The target is a BON domain-containing protein from Polaromonas.

Target sequence: MPHGSAKQLEEEIAAATDHVLEWIVGIPRRQVQYSINNGWVTLTGRVGLHYKRLHAQEVVAKISGVKGVTNLIDVQPDKAVLS

Starting minibinder sequence: DDEDDDDDDLDELFLEAFSPANDVFIKMIQAILKASKGGSSSSSAVIIAALREFNRAYAKVTEAIDNGEDPEAIRAAFDELDELMEKVEAKLAA

Predicted complex (target, then binder):
């Protein structure tokens, strides 16, 4: 029986991150993805405004057990406004 | 050649204003997860109902920002969120 504290912690972080991304306001769930490695969460995807990129990072960083967040979310201003 | 940096300053102001609400949001998410593991559907339902109400107020803030509304409208939306945040935090502490 493996000692499950590290694996259990990653499962708890993943469950919390899934719920965070499901319930987070202003960022459609399918626009942001994540991966977890040794308690570090990497965020990828696309948002239209810079504060939303910071928002996703801040909320995920608040999850218990998260050691840090690498934010690779791209900010793509809405081109439809320019056309 | 260089764009105006006022948007970056505004983003940081929004982040600072959102930070307490984001703390409450995370507490609710973790409370939902804890209640789900305990098998208490009534506890989860109460917290989920609070989260839906909280998110409704939160959405008013994000919509005001996204639509470029007047600072007064954005402030009013934040005030509503702050009031709800206090109620939710009292429920979570109990």
């Amino acid at each position: 029986m493996p000692h499950g504290s590290a694996k259990q912690l990653e499962e708890e972080i993943a469950a919390a991150t899934d719920h965070v991304l499901e319930w987070i306001v202003g960022i459609p769930r399918r626009q942001v993805q994540y991966s977890i490695n040794n308690g570090w969460v990497t965020l990828t995807g696309r948002v239209g405004l810079h504060y939303k990129r910071l928002h996703a990072q801040e909320v995920v960083a608040k999850i218990s057990g998260v050691k840090g967040v690498t934010n690779l979310i791209d900010v793509q201003p809405d081109k439809a406004v320019l056309s | 050649d260089d764009e105006d940096d006022d948007d970056d300053d505004l983003d940081e102001l929004f982040l600072e204003a959102f930070s307490p609400a984001n703390d409450v949001f995370i507490k609710m998410i973790q409370a939902i997860l804890k209640a789900s593991k305990g098998g208490s559907s009534s506890s989860s339902a109460v917290i989920i109902a609070a989260l839906r109400e909280f998110n409704r107020a939160y959405a008013k803030v994000t919509e005001a920002i996204d639509n470029g509304e007047d600072p007064e409208a954005i402030r009013a939306a934040f005030d509503e969120l702050d009031e709800l945040m206090e109620k939710v935090e009292a429920k979570l502490a109990a």

All structures and binding outcomes here are computed rather than observed.

Q: In the binder's first helix, Phe18 touches target Tyr51 and Ser19 hydrogen-bonds to target Glu58. With p.Phe18Gly/p.Ser19Trp, is the binder predicted to hold on any differently?

A: Yes, it loses hold, and the starting design remains the incumbent. The pose shifts, Gly18 has no lasting contact, and Trp19 rests against target Val59 and Lys62. The lost hydrogen bond or glycine's weak helix preference may be responsible.

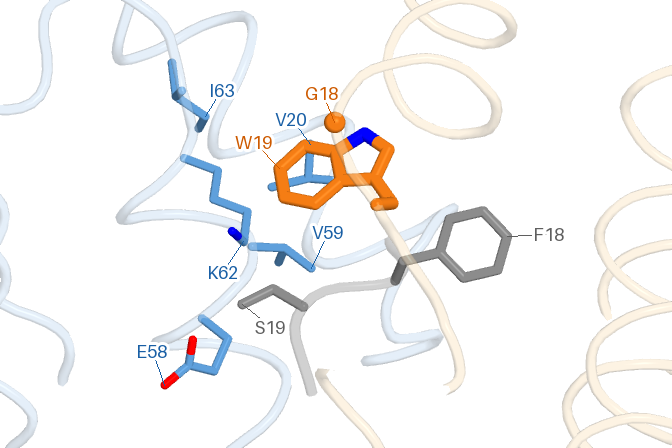
Mutations p.Phe18Gly/p.Ser19Trp near target Glu58, Val59 and Lys62, with the old binder overlaid on the new pose (old side chains gray, new orange, target blue). Dashes in these pictures mark polar contacts in a single prediction; the text counts only contacts that most of the models share.

Q: Binder Ile29 touches target His19, Val20 and Trp23. In the second helix, Arg52 also meets Trp23, and Asp66 bonds to target Tyr51 and Lys52. Does p.Ile29Leu/p.Arg52Lys/p.Asp66Arg raise, lower or preserve predicted binding?

A: It lowers it sharply, leaving no reliable pose. Arg66 would replace a salt bridge with repulsion from target Lys52, a plausible but unisolated cause.

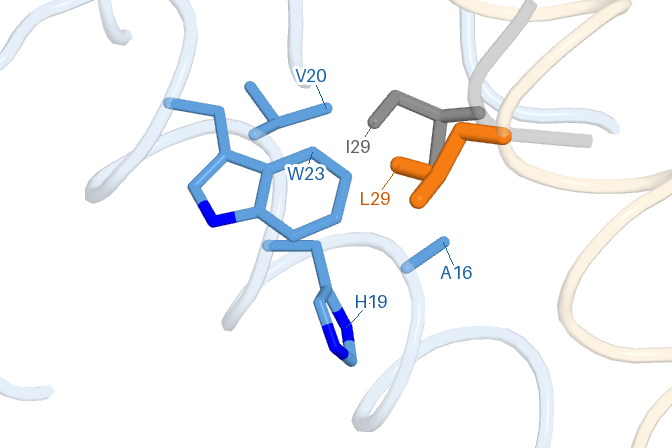
Mutation p.Ile29Leu near target His19, Val20 and Trp23.

Q: Binder Leu15 touches target Leu54 and Glu58. Asn55 and Tyr58 flank target Val25, hydrogen-bonding to the Trp23 backbone and His55, respectively. What verdict does p.Leu15Asn/p.Asn55Asp/p.Tyr58Gln earn?

A: Very unfavourable; predicted binding plunges, and the binder cannot be placed confidently. Two large side chains give way to smaller polar ones and Asp55 cannot donate asparagine's hydrogen bond, so several losses may combine.

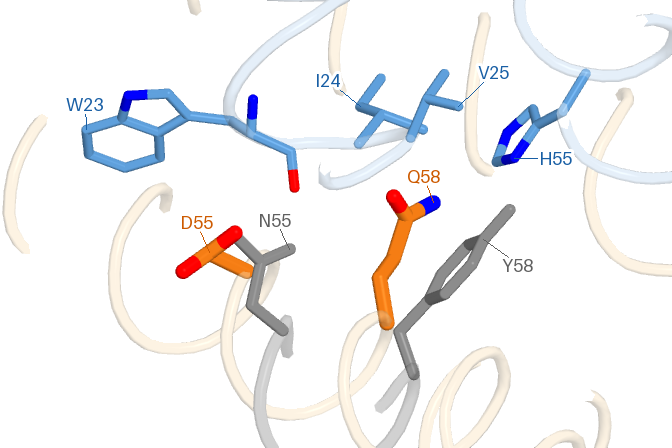
Mutations p.Asn55Asp/p.Tyr58Gln near target Trp23, Val25 and His55.

Q: Binder Phe14 touches target Tyr51, Asn22 bonds to Glu58 beside Val59 and Lys62, and Asp66 engages Tyr51 and Lys52. What is the predicted outcome of p.Phe14Ile/p.Asn22Ser/p.Asp66Glu?

A: A reduction. Ile14 still meets Tyr51, but Ser22 only bonds to target His55. Glu66 keeps the salt bridge and touches target Leu49, yet loses the Tyr51 bond. Serine may be too short to fill asparagine's place.

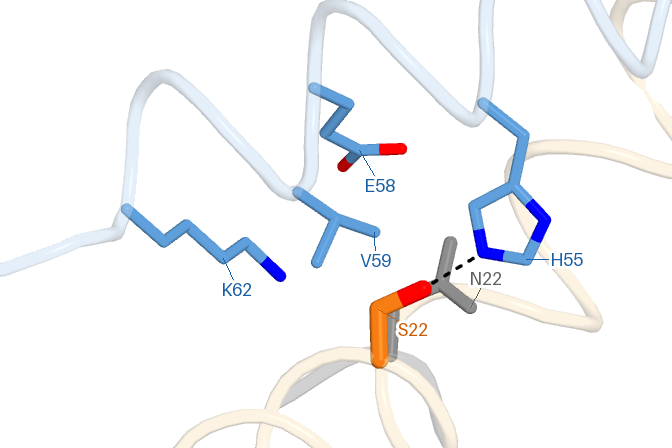
Mutation p.Asn22Ser near target His55, Glu58, Val59 and Lys62.

Q: Binder Leu33 covers target Ala15, Ala16 and His19, Lys37 pairs with Glu12, and Ile65 touches Tyr51. Which way should p.Leu33Ile/p.Lys37Arg/p.Ile65Trp shift affinity?

A: Neither way; predicted affinity is about unchanged, and the incumbent stays. Each replacement keeps its partners, probably because hydrophobic character or charge is conserved.

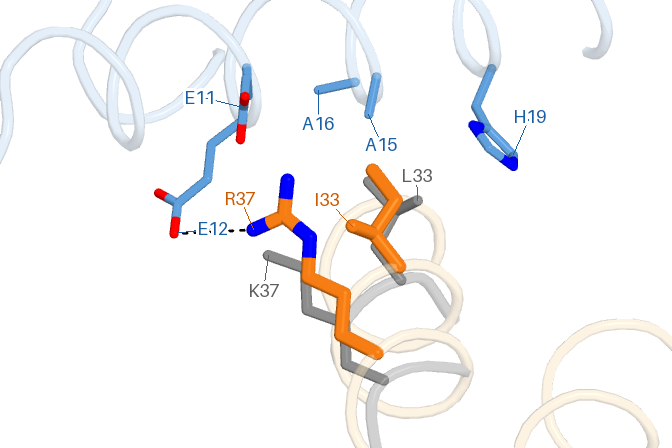
Mutations p.Leu33Ile/p.Lys37Arg near target Glu12, Ala15, Ala16 and His19.

Q: Binder Phe18 meets target Tyr51, Ile26 lies against Val59 and Lys62, and Lys37 pairs with Glu12. How would you describe the impact of p.Phe18Leu/p.Ile26Val/p.Lys37Arg?

A: Positive, the prediction says, making this the incumbent. Val26 adds target Ile63 to its partners, while Leu18 has no steady partner and Arg37 only grazes Glu12. Binder Phe14 also leaves Tyr51. Valine may fit more snugly, but no mutation is tested alone.

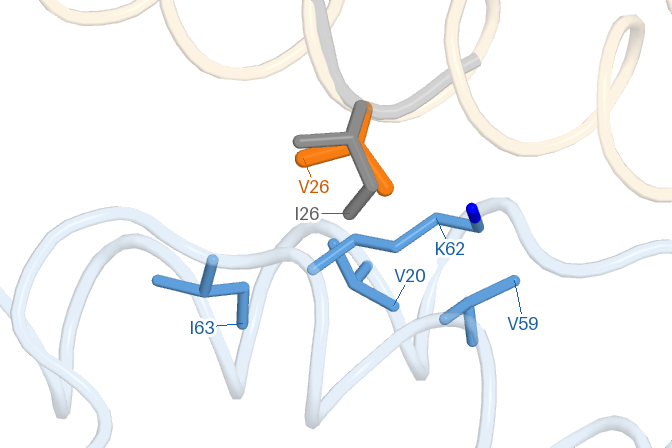
Mutation p.Ile26Val near target Val59, Lys62 and Ile63.

Q: Binder Tyr58 touches target Val25 and hydrogen-bonds to His55. Does p.Tyr58Ala change the modelled hold on the target?

A: Yes, it weakens it. Ala58 makes no lasting contact, and binder Asp66 loses its packing against target Tyr51. A methyl group presumably cannot replace either the ring's surface or its hydroxyl.

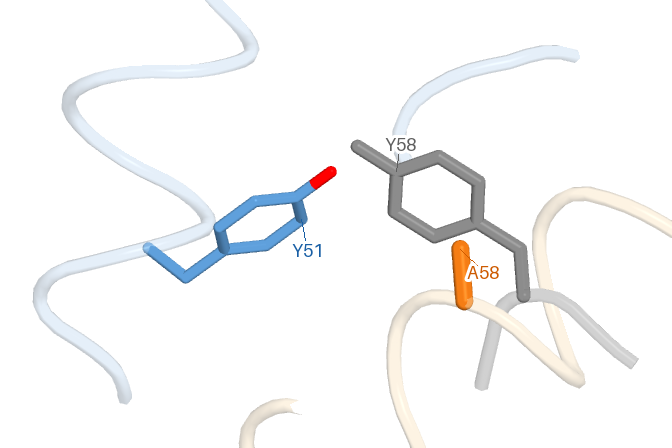
Mutation p.Tyr58Ala with target Tyr51, the old binder overlaid on the new pose.

Q: Binder Val26 touches target Val59, Lys62 and Ile63, while Ile65 now has no steady partner. Does p.Val26Thr/p.Ile65Met raise, lower or preserve computed binding?

A: It lowers it. Thr26 trades packing against Val59 for a bond to its backbone, Met65 reaches target Tyr51, and binder Ser19 loses a bond to Lys62. The largely hydrophobic patch may prefer valine's methyl to threonine's hydroxyl.

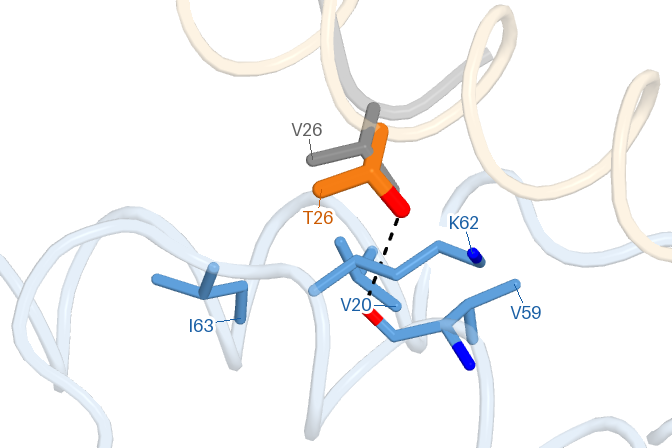
Mutation p.Val26Thr near target Val59, Lys62 and Ile63.

Q: Neither binder Asp1, at the chain's tip, nor Phe14 now holds a steady target contact. What is your verdict on p.Asp1Ser/p.Phe14Ile?

A: Favourable; predicted binding rises, and both mutations join the incumbent. Ser1 makes no steady contact, while Ile14 restores packing against target Tyr51. That may help, although Ile14 also appeared in an earlier losing combination and Ser1 could contribute indirectly.

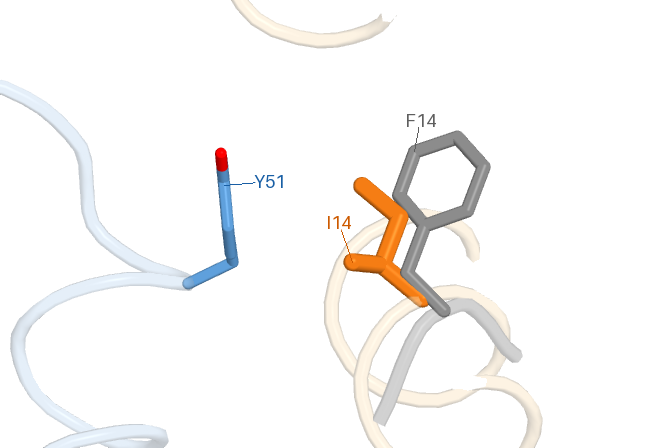
Mutation p.Phe14Ile beside target Tyr51.

Q: Binder Asn22 now hydrogen-bonds to target His55 and Glu58 and touches Val59 and Lys62. What is the modelled outcome of p.Asn22Lys?

A: A large reduction. Lys22 touches all four and forms a salt bridge with Glu58, but asparagine's hydrogen bonds go, as does binder Ser19's bond to Glu58. The site seems to prefer a compact, neutral amide.

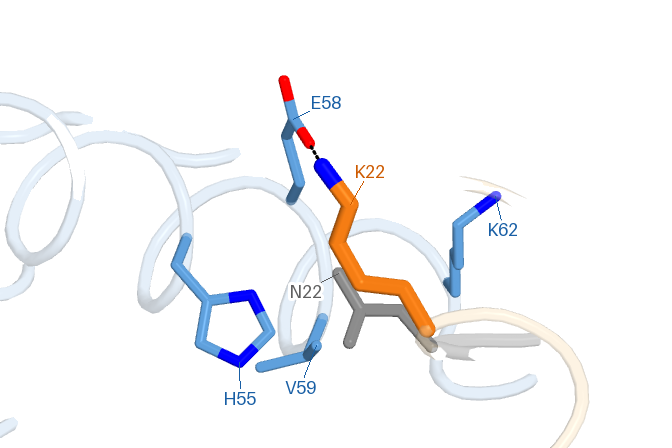
Mutation p.Asn22Lys near target His55, Glu58, Val59 and Lys62.

Q: Binder Ser19 and Asn22 both hydrogen-bond to target Glu58. In which direction should p.Ser19Lys/p.Asn22Asp move affinity?

A: Steeply downward, by prediction. Lys19 only brushes Glu58, and Asp22, though still bonded to target His55, puts a negative charge near that glutamate. Repulsion and lost hydrogen bonds probably add up.

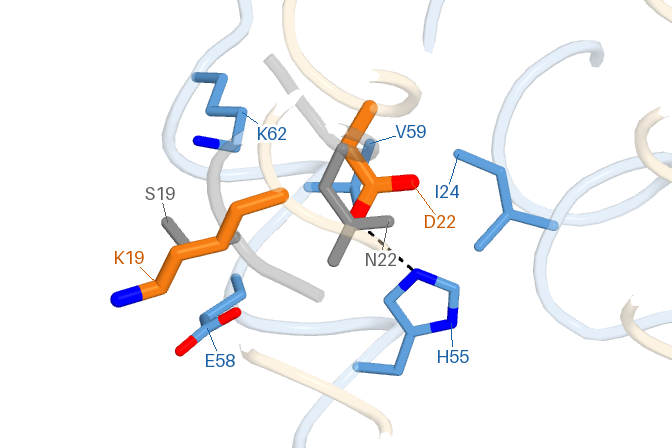
Mutations p.Ser19Lys/p.Asn22Asp near target His55, Glu58, Val59 and Lys62.

Q: Binder Phe25 nestles among target Val20, Trp23, Ile24 and Val59. How would you describe the impact of p.Phe25Asn?

A: Strongly negative in the model. Asn25 merely skims Ile24, and binder Ile29 loses Trp23. A small polar group probably leaves this hydrophobic hollow unfilled.

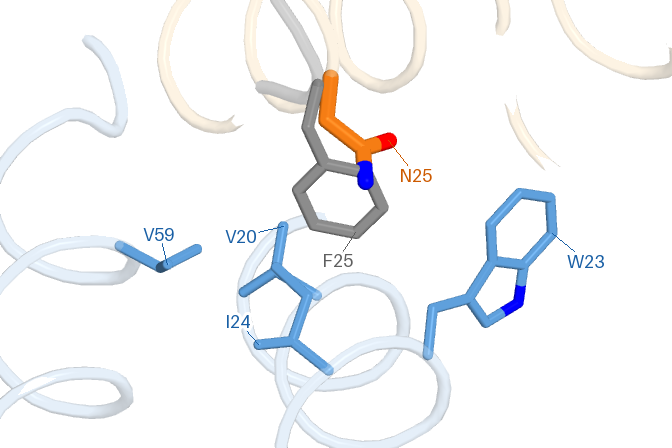
Mutation p.Phe25Asn near target Val20, Trp23, Ile24 and Val59.

Q: Binder Asp23 forms a salt bridge with target Lys62, while Ala57 has no steady partner. Does p.Asp23Glu/p.Ala57Pro alter the predicted grip?

A: Yes, it loosens greatly. Glu23 touches Lys62 without the salt bridge, and Pro57 gains no contact. Proline may disrupt the second helix, which the contacts alone would not reveal.

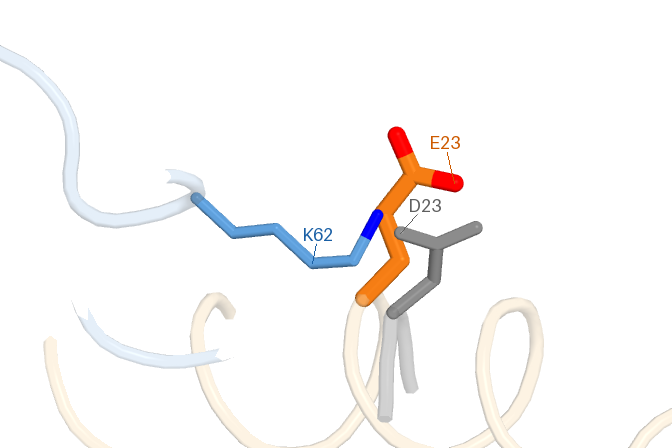
Mutation p.Asp23Glu beside target Lys62.

Q: Binder Leu33 covers target Ala15, Ala16 and His19, while Leu51 and Arg52 lean on Trp23. Does p.Leu33Met/p.Leu51Met/p.Arg52Ala raise, lower or preserve predicted binding?

A: It lowers it greatly. Met33 trades His19 for target Glu12, and binder positions 29, 51 and 52 all lose Trp23. Uncovering that large ring is a likely cause.

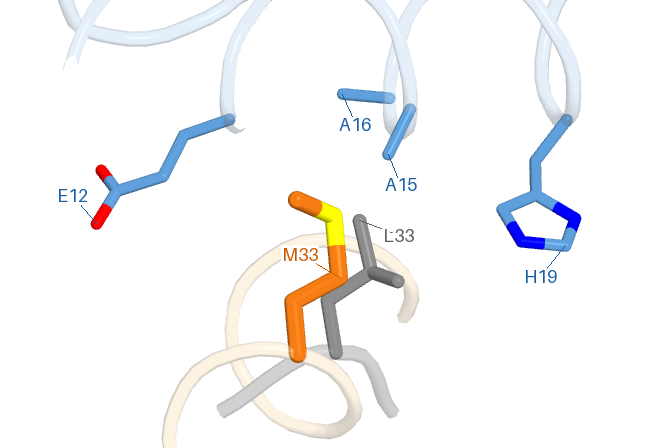
Mutation p.Leu33Met near target Glu12, Ala15, Ala16 and His19.

Q: Binder Asp11 touches target His50 and Tyr51, Arg37 grazes Glu12, and Thr62 brushes Val25 and Tyr51. What verdict does p.Asp11Tyr/p.Arg37Ser/p.Thr62Ile earn?

A: Neutral; predicted binding is flat, so the incumbent stands. Tyr11 keeps both partners, Ser37 has none, and Ile62 settles against Val25, while binder Asn22 loses its Glu58 bond. Small gains and losses may cancel.

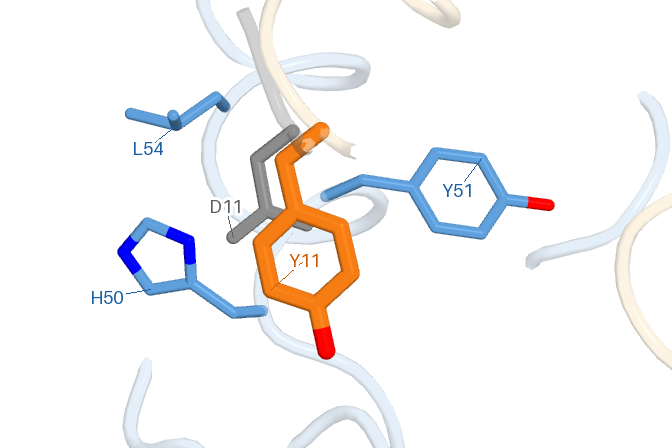
Mutation p.Asp11Tyr near target His50, Tyr51 and Leu54.

Q: Binder Asp11 still lies against target His50 and Tyr51. What is the computed outcome of p.Asp11Ser?

A: An improvement, giving a new incumbent. Ser11 keeps both contacts and hydrogen-bonds to the Tyr51 backbone, while binder Asp8 gains a bond to His50. A small hydroxyl probably reaches the backbone in a way that aspartate and tyrosine do not.

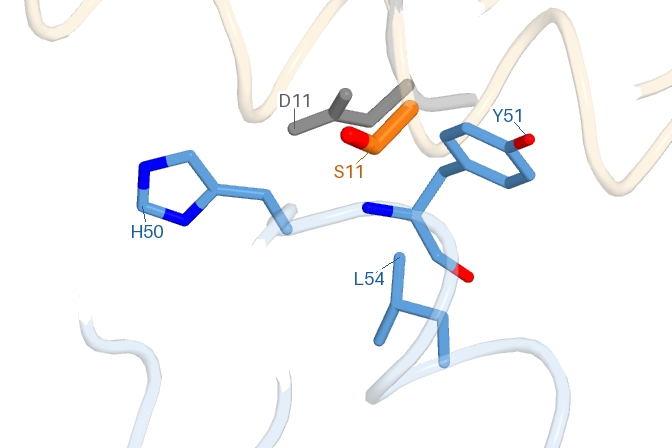
Mutation p.Asp11Ser near target His50, Tyr51 and Leu54.

That design is the best overall, with a confidently modelled interface and far better predicted binding than the start. It carries p.Asp1Ser/p.Asp11Ser/p.Phe14Ile/p.Phe18Leu/p.Ile26Val/p.Lys37Arg.

Final sequence: SDEDDDDDDLSELILEALSPANDVFVKMIQAILKASRGGSSSSSAVIIAALREFNRAYAKVTEAIDNGEDPEAIRAAFDELDELMEKVEAKLAA

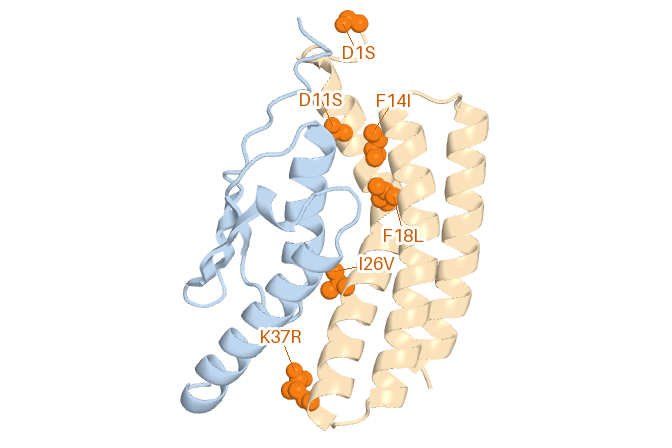
The final complex, with the target pale blue, the binder pale orange and side chains that differ from the start as orange spheres.

The predictions favor a binder that covers the target's Val20, Trp23, Ile24 and Val59 surface with a large hydrophobic residue, Phe25, supported by Val26, Ile29, Leu51 and Arg52. Around target His55, Glu58 and Lys62, they favor short polar side chains at binder Ser19, Asn22 and Asp23, with Tyr58 bridging target Val25 and His55. Near target His50, Tyr51 and Lys52, they favor a small hydroxyl at binder position 11, aliphatic residues at 14 and 15, and an acid at 66. Binder position 37 appears tolerant.

Single mutations argue against lysine at binder position 22, a small polar residue at 25 and truncation at 58. Combined mutations, less decisively, warn against placing like charges beside target Glu58 or Lys52, uncovering target Trp23, and putting proline in the binder's second helix.